# Designing a nanobody against a UPF0033 domain-containing protein

Target, a UPF0033 domain-containing protein: MAEANEELDVRGLNCPQPILRLRVGLKKIKPGQVLQVIATDPGSTRDIMTFCEQTDNTLLSSSQEAGNYIFFIQKD

Starting nanobody, numbered sequentially: QVQLVESGGGLVQVGGSLRLSCVVSGSISSTYAMGWYRQAPGKRREMVADIKQLGSTKYAGSVKGRFTISRDNAKKTSYLQMNNVKPEDTGVYYCRLRTLGDYWGQGTQVTVSS

Here is the predicted structure of the unmutated complex.
Amino acid sequence: MAEANEELDVRGLNCPQPILRLRVGLKKIKPGQVLQVIATDPGSTRDIMTFCEQTDNTLLSSSQEAGNYIFFIQKD
Amino acid sequence: QVQLVESGGGLVQVGGSLRLSCVVSGSISSTYAMGWYRQAPGKRREMVADIKQLGSTKYAGSVKGRFTISRDNAKKTSYLQMNNVKPEDTGVYYCRLRTLGDYWGQGTQVTVSS
Repeated sequence: MAEANEELDVRGLNCPQPILRLRVGLKKIKPGQVLQVIATDPGSTRDIMTFCEQTDNTLLSSSQEAGNYIFFIQKD
Repeated sequence: QVQLVESGGGLVQVGGSLRLSCVVSGSISSTYAMGWYRQAPGKRREMVADIKQLGSTKYAGSVKGRFTISRDNAKKTSYLQMNNVKPEDTGVYYCRLRTLGDYWGQGTQVTVSS
């Protein structure tokens, strides 16, 4: 299991709120550090992967567990 | 166990071309980024190129326009096409895989001769 330096809980939020909160959360970590995100919006996988491709952040993992969408994002 | 195997290194003349390959073996998640780093004698290891899951790339300024990183997801392989090589490109080139782990290859030597 990868370790995260910070955690962000955006369960119950729908587009665009998970991405807006993600931007804020990434400001709290330094380059090389990892943010774990947990969401319930099913569109989050596509939205977060696209966000990471277009920014200085790298999606390390995208998975599902018990109706939750879990992401590990490394700030570049 | 995840392993990265680099190949394609060797001797190349100034202005020439060389293609490096890195094959990922073992079980990994479906999400990963791959990159190439290099280290010249007496210097720190530096990023050369990085490629993300959907194909977005990033390059060190010193290689931009000369090197191209690519990936073949079906083969779990990254390529570094090195064109118009210069003496300062000499060094050991390492493949890096970022996923739920951070993995490095053993390195492949690239030597640019005049």

All structures and binding effects here are computed predictions, not measurements.

## Trial 1

Problem: The binder's CDR2 residue S56 hydrogen-bonds to the side chain and backbone of target E53. Is it correct that S56→L is predicted to outperform the starting design?

Solution: Incorrect; it underperforms badly, with no reliable pose. Leucine's side chain cannot hydrogen-bond, which probably suits this polar spot poorly.

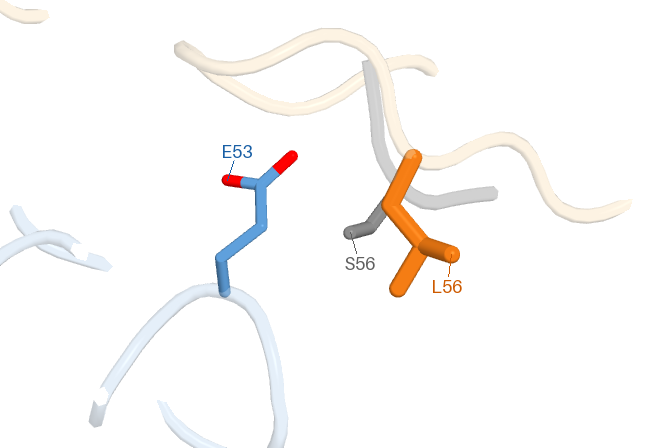
S56→L beside target E53, with the old side chain gray, the new one orange and the target blue. Only one of the repeated predictions is pictured each time, with dashes for its possible hydrogen bonds; the discussion ignores those that don't recur across predictions.

## Trial 2

Problem: Binder L54, also in CDR2, rests against target M49 and E53, while S56 bonds to E53. Is L54→F/S56→R predicted to bind worse than the current lead?

Solution: No, it is about equivalent, so the lead stays. F54 keeps leucine's contacts, R56 bonds to the backbone of target E53, Q54 and T55, and binder Y32 settles against target L59 to S61. Both replacements plausibly preserve the original roles.

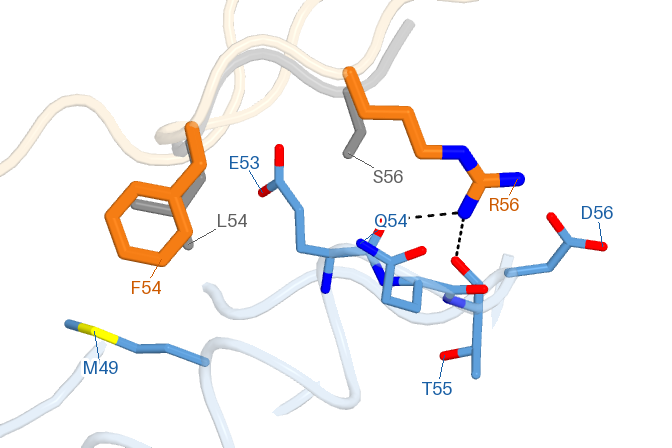
L54→F/S56→R with target M49, E53, Q54 and T55.

## Trial 3

Problem: Binder Q53 bonds through its backbone to target E53. In CDR3, R98 hydrogen-bonds to target T58 and Q74 and forms a salt bridge with D76. Is Q53→I/R98→S likely to make the binder stickier?

Solution: No, likely much less sticky, and its placement is uncertain. Serine probably lacks arginine's reach, though either mutation could be responsible.

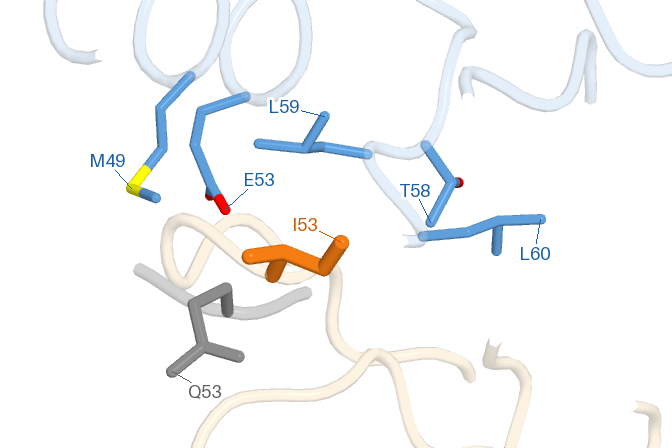
Q53→I, laid onto the earlier pose, near target M49, E53 and L59.

## Trial 4

Problem: The binder's CDR3 residue T99 hydrogen-bonds to the backbone of target L60. Any predicted binding penalty from T99→W?

Solution: Yes, a penalty, and no dependable pose. Tryptophan probably crowds a place suited to a small hydroxyl group.

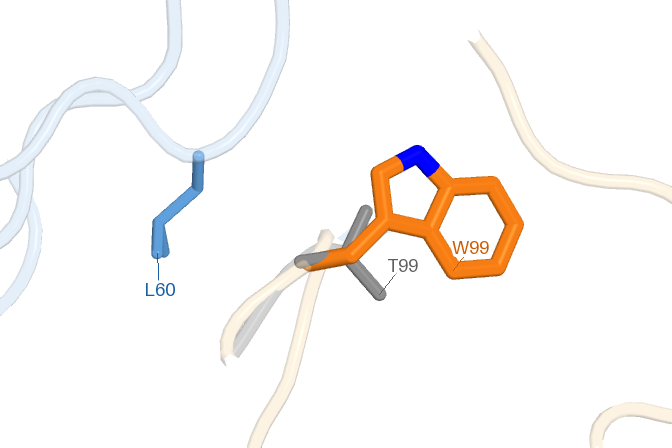
T99→W beside target L60.

## Trial 5

Problem: Binder G55 in CDR2 only grazes target E53, while R98 engages target T58, Q74 and D76. How would you characterise the modelled impact of G55→Y/R98→N on the bound state?

Solution: It is destabilised, with no clear docking. Tyrosine may strain the loop and asparagine may be too short; this trial cannot separate them.

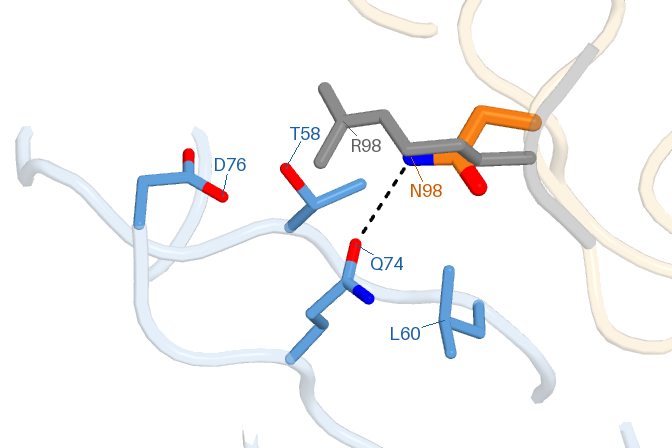
R98→N with target T58, Q74 and D76.

## Trial 6

Problem: Binder L54 lies against target M49 and E53, and G55 brushes E53. Is L54→F/G55→E expected to gain or lose affinity?

Solution: It loses predicted affinity and finds no convincing pose. F54 was tolerated in trial 2, so suspicion falls on the new glutamate, which could repel target E53.

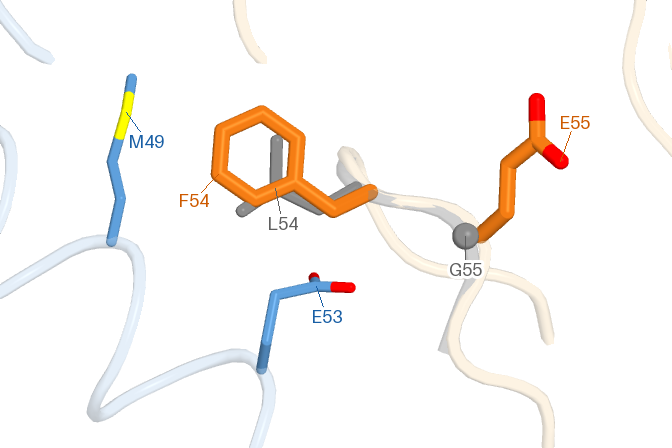
L54→F/G55→E with target M49 and E53.

## Trial 7

Problem: The binder's CDR2 residue K52 bonds to the backbone of target C52, T55 and N57, touches E53 and pairs with D76. Is it correct that K52→S is predicted to outperform the current lead?

Solution: Incorrect; it falls far behind and cannot be placed reliably. Lysine's charged tip probably suits the backbone oxygens at this helix end and the nearby acid. Serine has neither the length nor the charge.

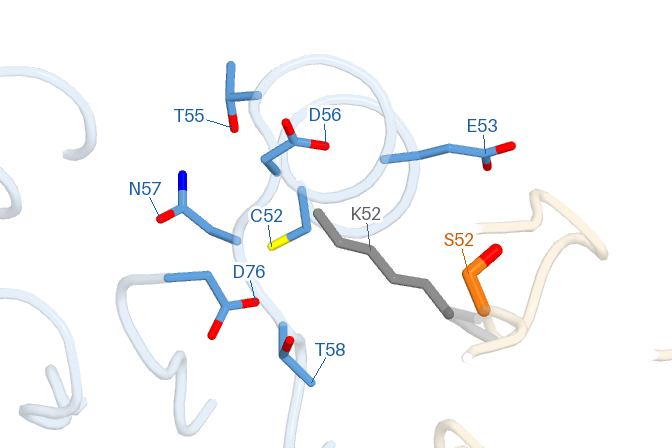
K52→S with target C52, T55, N57 and D76.

## Trial 8

Problem: Binder R98 reaches target T58, Q74 and D76. Is R98→N alone predicted to bind worse than the current lead?

Solution: Yes, it is worse, with an uncertain pose. Asparagine is polar but probably too short to stand in for arginine. This mutation alone could account for trial 5.

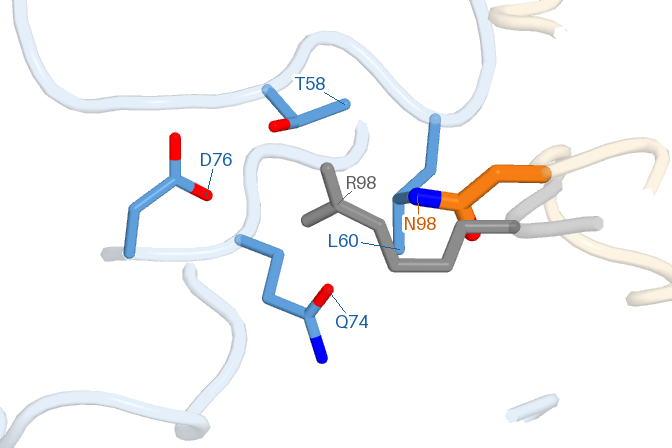
R98→N with target T58, L60, Q74 and D76.

## Trial 9

Problem: The binder's CDR1 residue T31 leans on target L59 and L60. Is T31→G likely to make the binder stickier?

Solution: Yes, likely stickier, and it becomes the current lead. Binder G31 and S30 form backbone-to-backbone hydrogen bonds with target S61 and S62 respectively, and S29 bonds to S61. Removing the side chain apparently lets CDR1 lie along the target's strand.

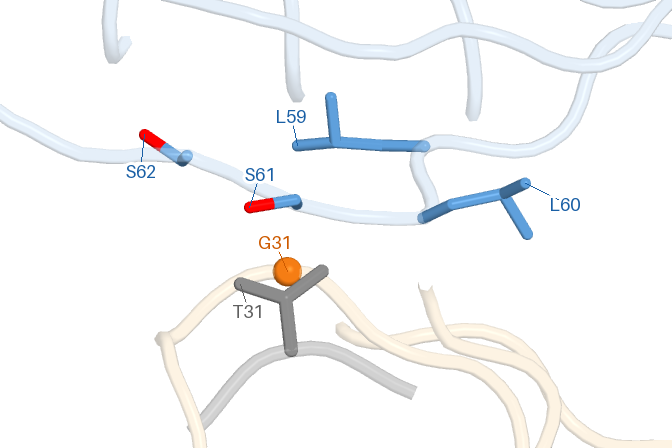
T31→G beside target L59 to S62.

## Trial 10

Problem: Binder L54 sits against M49 and E53 on the target's helix. Any predicted binding penalty from L54→K?

Solution: Yes, a large one, with no trustworthy pose. Despite the nearby glutamate, this position seems to need a hydrophobic side chain to cover the methionine.

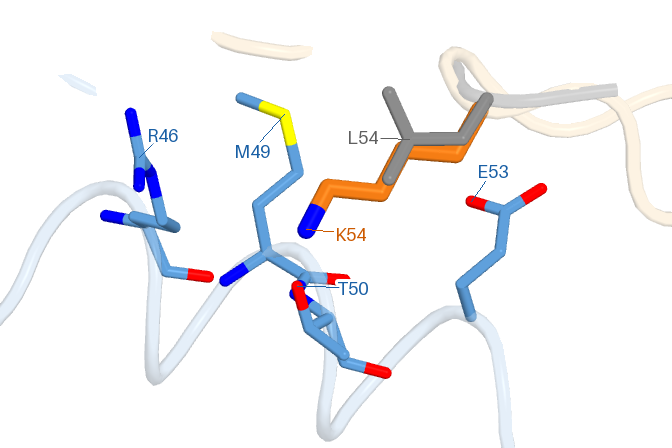
L54→K, laid onto the earlier pose, near target R46, M49, T50 and E53.

## Trial 11

Problem: Binder L54 touches target M49, and both L54 and S56 contact target E53. What is the modelled impact of L54→I/S56→G on the bound state?

Solution: It is strongly destabilised, and the pose is unresolved. Isoleucine branches nearer the backbone and may fit poorly, while glycine removes a polar side chain. Either could matter.

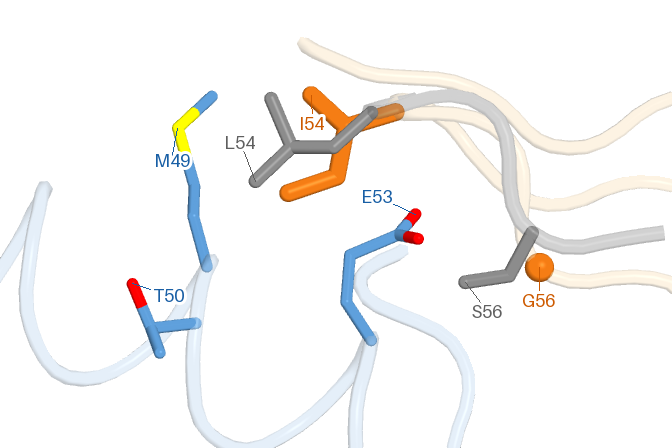
L54→I/S56→G with target M49, T50 and E53.

## Trial 12

Problem: Binder S29 hydrogen-bonds to target S61, and T99 to the backbone of target L60. Is S29→K/T99→A expected to gain or lose affinity?

Solution: It loses predicted affinity by a wide margin. K29 only skims target S61 to S63, and A99 hardly meets L60. Both hydroxyls and their bonds are gone, a likely cause, though their shares are unknown.

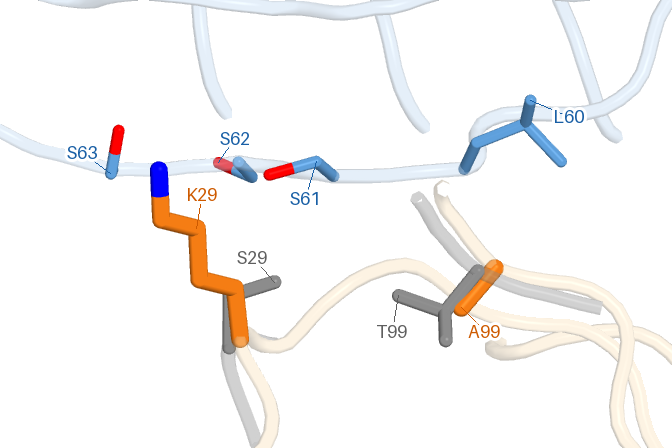
S29→K/T99→A beside target L60 to S63.

## Trial 13

Problem: Binder K52 engages the target's helix end and D76, while L54 covers target M49. Is it correct that K52→L/L54→R is predicted to outperform the current lead?

Solution: Incorrect; it does far worse and has no credible pose. Moving the positive charge from 52 to 54 probably mismatches both sites, echoing trials 7 and 10.

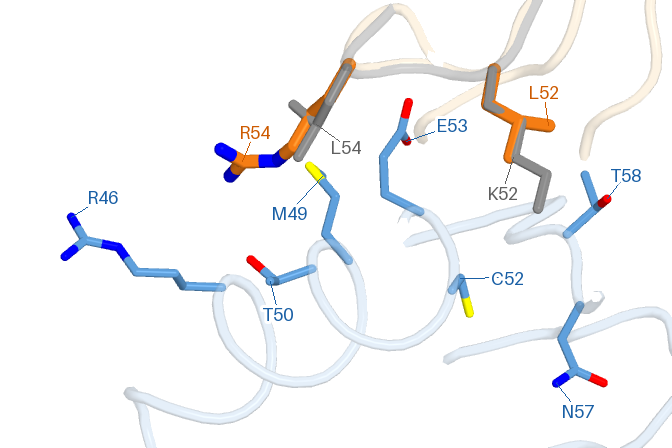
K52→L/L54→R, laid onto the earlier pose, near target M49, C52, E53 and N57.

## Trial 14

Problem: Binder S30 bonds to the backbone of target S62, and CDR3 residue L100 rests on target S61 and F72. Is S30→D/L100→E predicted to bind worse than the current lead?

Solution: Yes, much worse, with no settled pose. Added negative charge may be unwelcome on this acidic target, but neither mutation is tested alone.

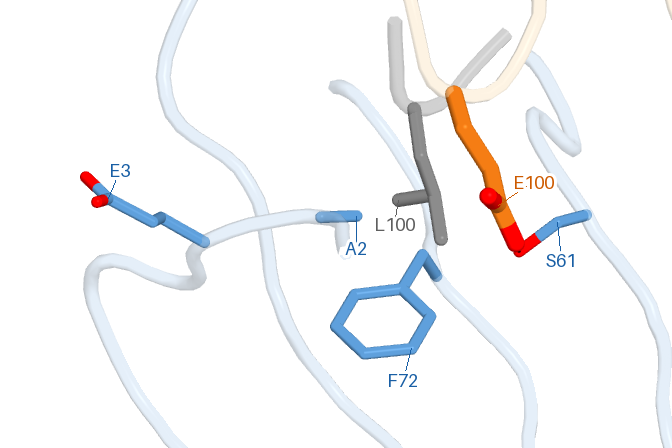
L100→E with target A2, E3, S61 and F72.

## Trial 15

Problem: Binder R98 lies on target T58 and bonds to Q74 and D76. Is R98→T likely to make the binder stickier?

Solution: No, likely far less sticky, and its docking is doubtful. Like serine and asparagine, threonine seems too short to span this surface.

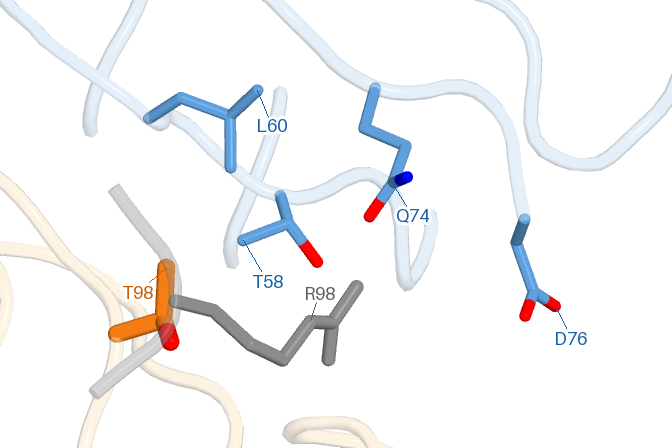
R98→T with target T58, Q74 and D76.

## Trial 16

Problem: Binder G31 pairs with the backbone of target S61, and L100 touches target S61 and F72. Any predicted binding penalty from G31→I/L100→R?

Solution: None; it's a bonus, and this becomes the current lead. I31 nestles against target M49 and L59 to S62, while binder S29 and S30 lose their hydrogen bonds. R100 keeps leucine's contacts and adds a backbone bond to target A2. The new contacts may outweigh those lost, but neither mutation can take sole credit.

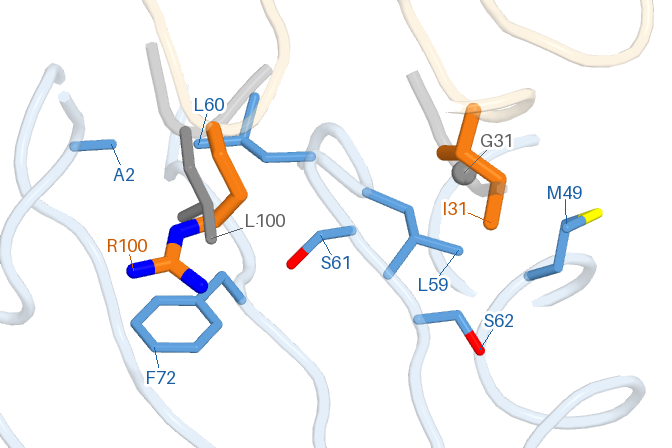
G31→I/L100→R with target A2, M49, L59 to S62 and F72.

## Trial 17

Problem: Binder I31 now lies against target M49 and L59 to S62, and Q53 also touches M49. How would you characterise the modelled impact of I31→G/Q53→Y on the bound state?

Solution: It is greatly stabilised, and the variant takes the lead, carrying R100 forward. G31 pairs with the backbone of target L60 and S61, and S30 again with S62. Y53 rests on target M49 and bonds through its backbone to E53.

Binder S56 loses a bond to target E53, and R98 its bond to T58 and salt bridge with D76. Plausibly tyrosine covers the methionine while glycine restores strand pairing, though their contributions are not separated.

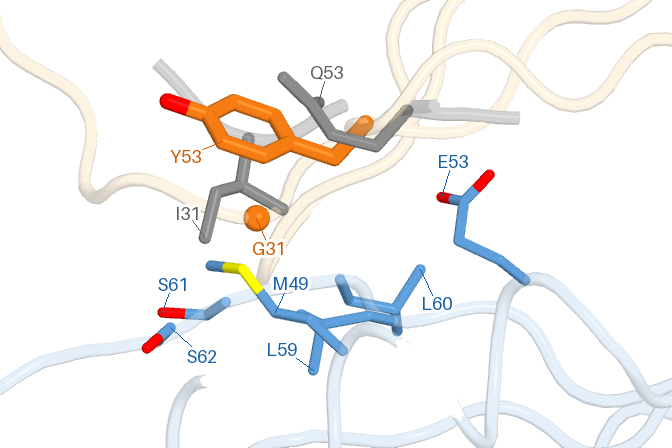
I31→G/Q53→Y with target M49, E53 and L59 to S62.

## Trial 18

Problem: Binder S30 pairs with the backbone of target S62, and T99 bonds to that of L60. Is S30→N/T99→S expected to gain or lose affinity?

Solution: Neither; predicted affinity is roughly conserved, and the lead stays. Both bonds survive, although binder G31 loses its bond to target S61. The bond at 30 needs only backbone, and serine retains the hydroxyl at 99, which probably explains the tolerance.

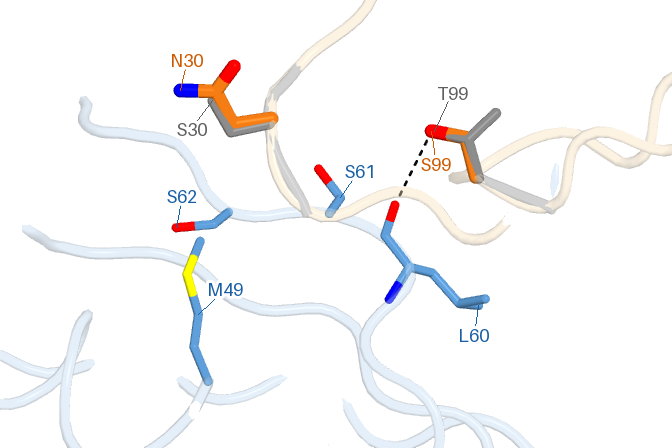
S30→N/T99→S beside target L60 to S62.

## Trial 19

Problem: The binder's CDR1 residue Y32 makes only light contact with target L59 and L60. Is it correct that Y32→I is predicted to outperform the current lead?

Solution: Incorrect; it underperforms by a long way. I32 just brushes target L59, and binder S30 and G31 lose their backbone pairing, even as R98 regains its bonds to target T58 and D76. Tyrosine probably holds CDR1 in shape.

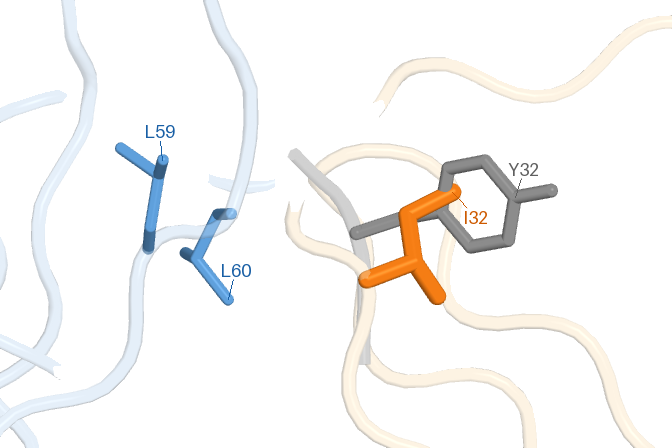
Y32→I beside target L59 and L60.

## What this target wants

The best design comes from trial 17. It carries T31→G/Q53→Y/L100→R, has a confidently modelled interface and is predicted to bind far better than the start.

Final sequence: QVQLVESGGGLVQVGGSLRLSCVVSGSISSGYAMGWYRQAPGKRREMVADIKYLGSTKYAGSVKGRFTISRDNAKKTSYLQMNNVKPEDTGVYYCRLRTRGDYWGQGTQVTVSS

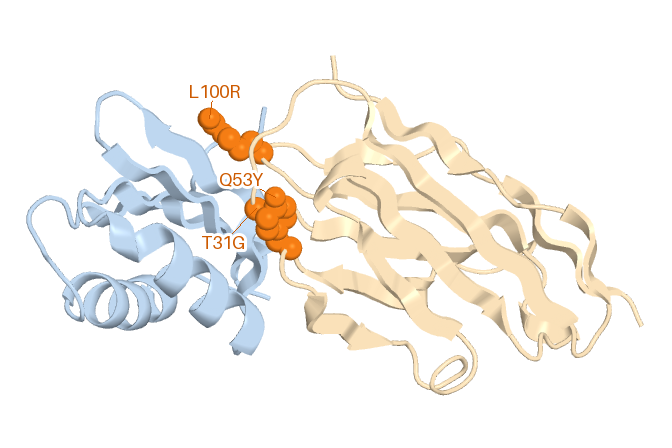
The final complex, with the target pale blue, the binder pale orange and side chains differing from the start as orange spheres.

The predictions favor a CDR1 that pairs its backbone with target L60 to S62, with glycine at binder position 31 and tyrosine at 32. Isoleucine at 31 offers an alternative based on packing.

In CDR2, they favor lysine at 52 for the target's helix end and D76, and tyrosine at 53 and leucine or perhaps phenylalanine at 54 over target M49. Glycine at 55 and a polar side chain at 56 suit target E53.

In CDR3, they favor arginine at 98 reaching target T58 and Q74, a small hydroxyl at 99 for the backbone of L60, and arginine or leucine at 100 against S61 and F72.

They disfavor shortening binder K52 or R98, positive charge at 54, leucine at 56, tryptophan at 99 and isoleucine at 32. Acidic residues at 30, 55 and 100 also look unpromising, though each is tried only alongside another mutation.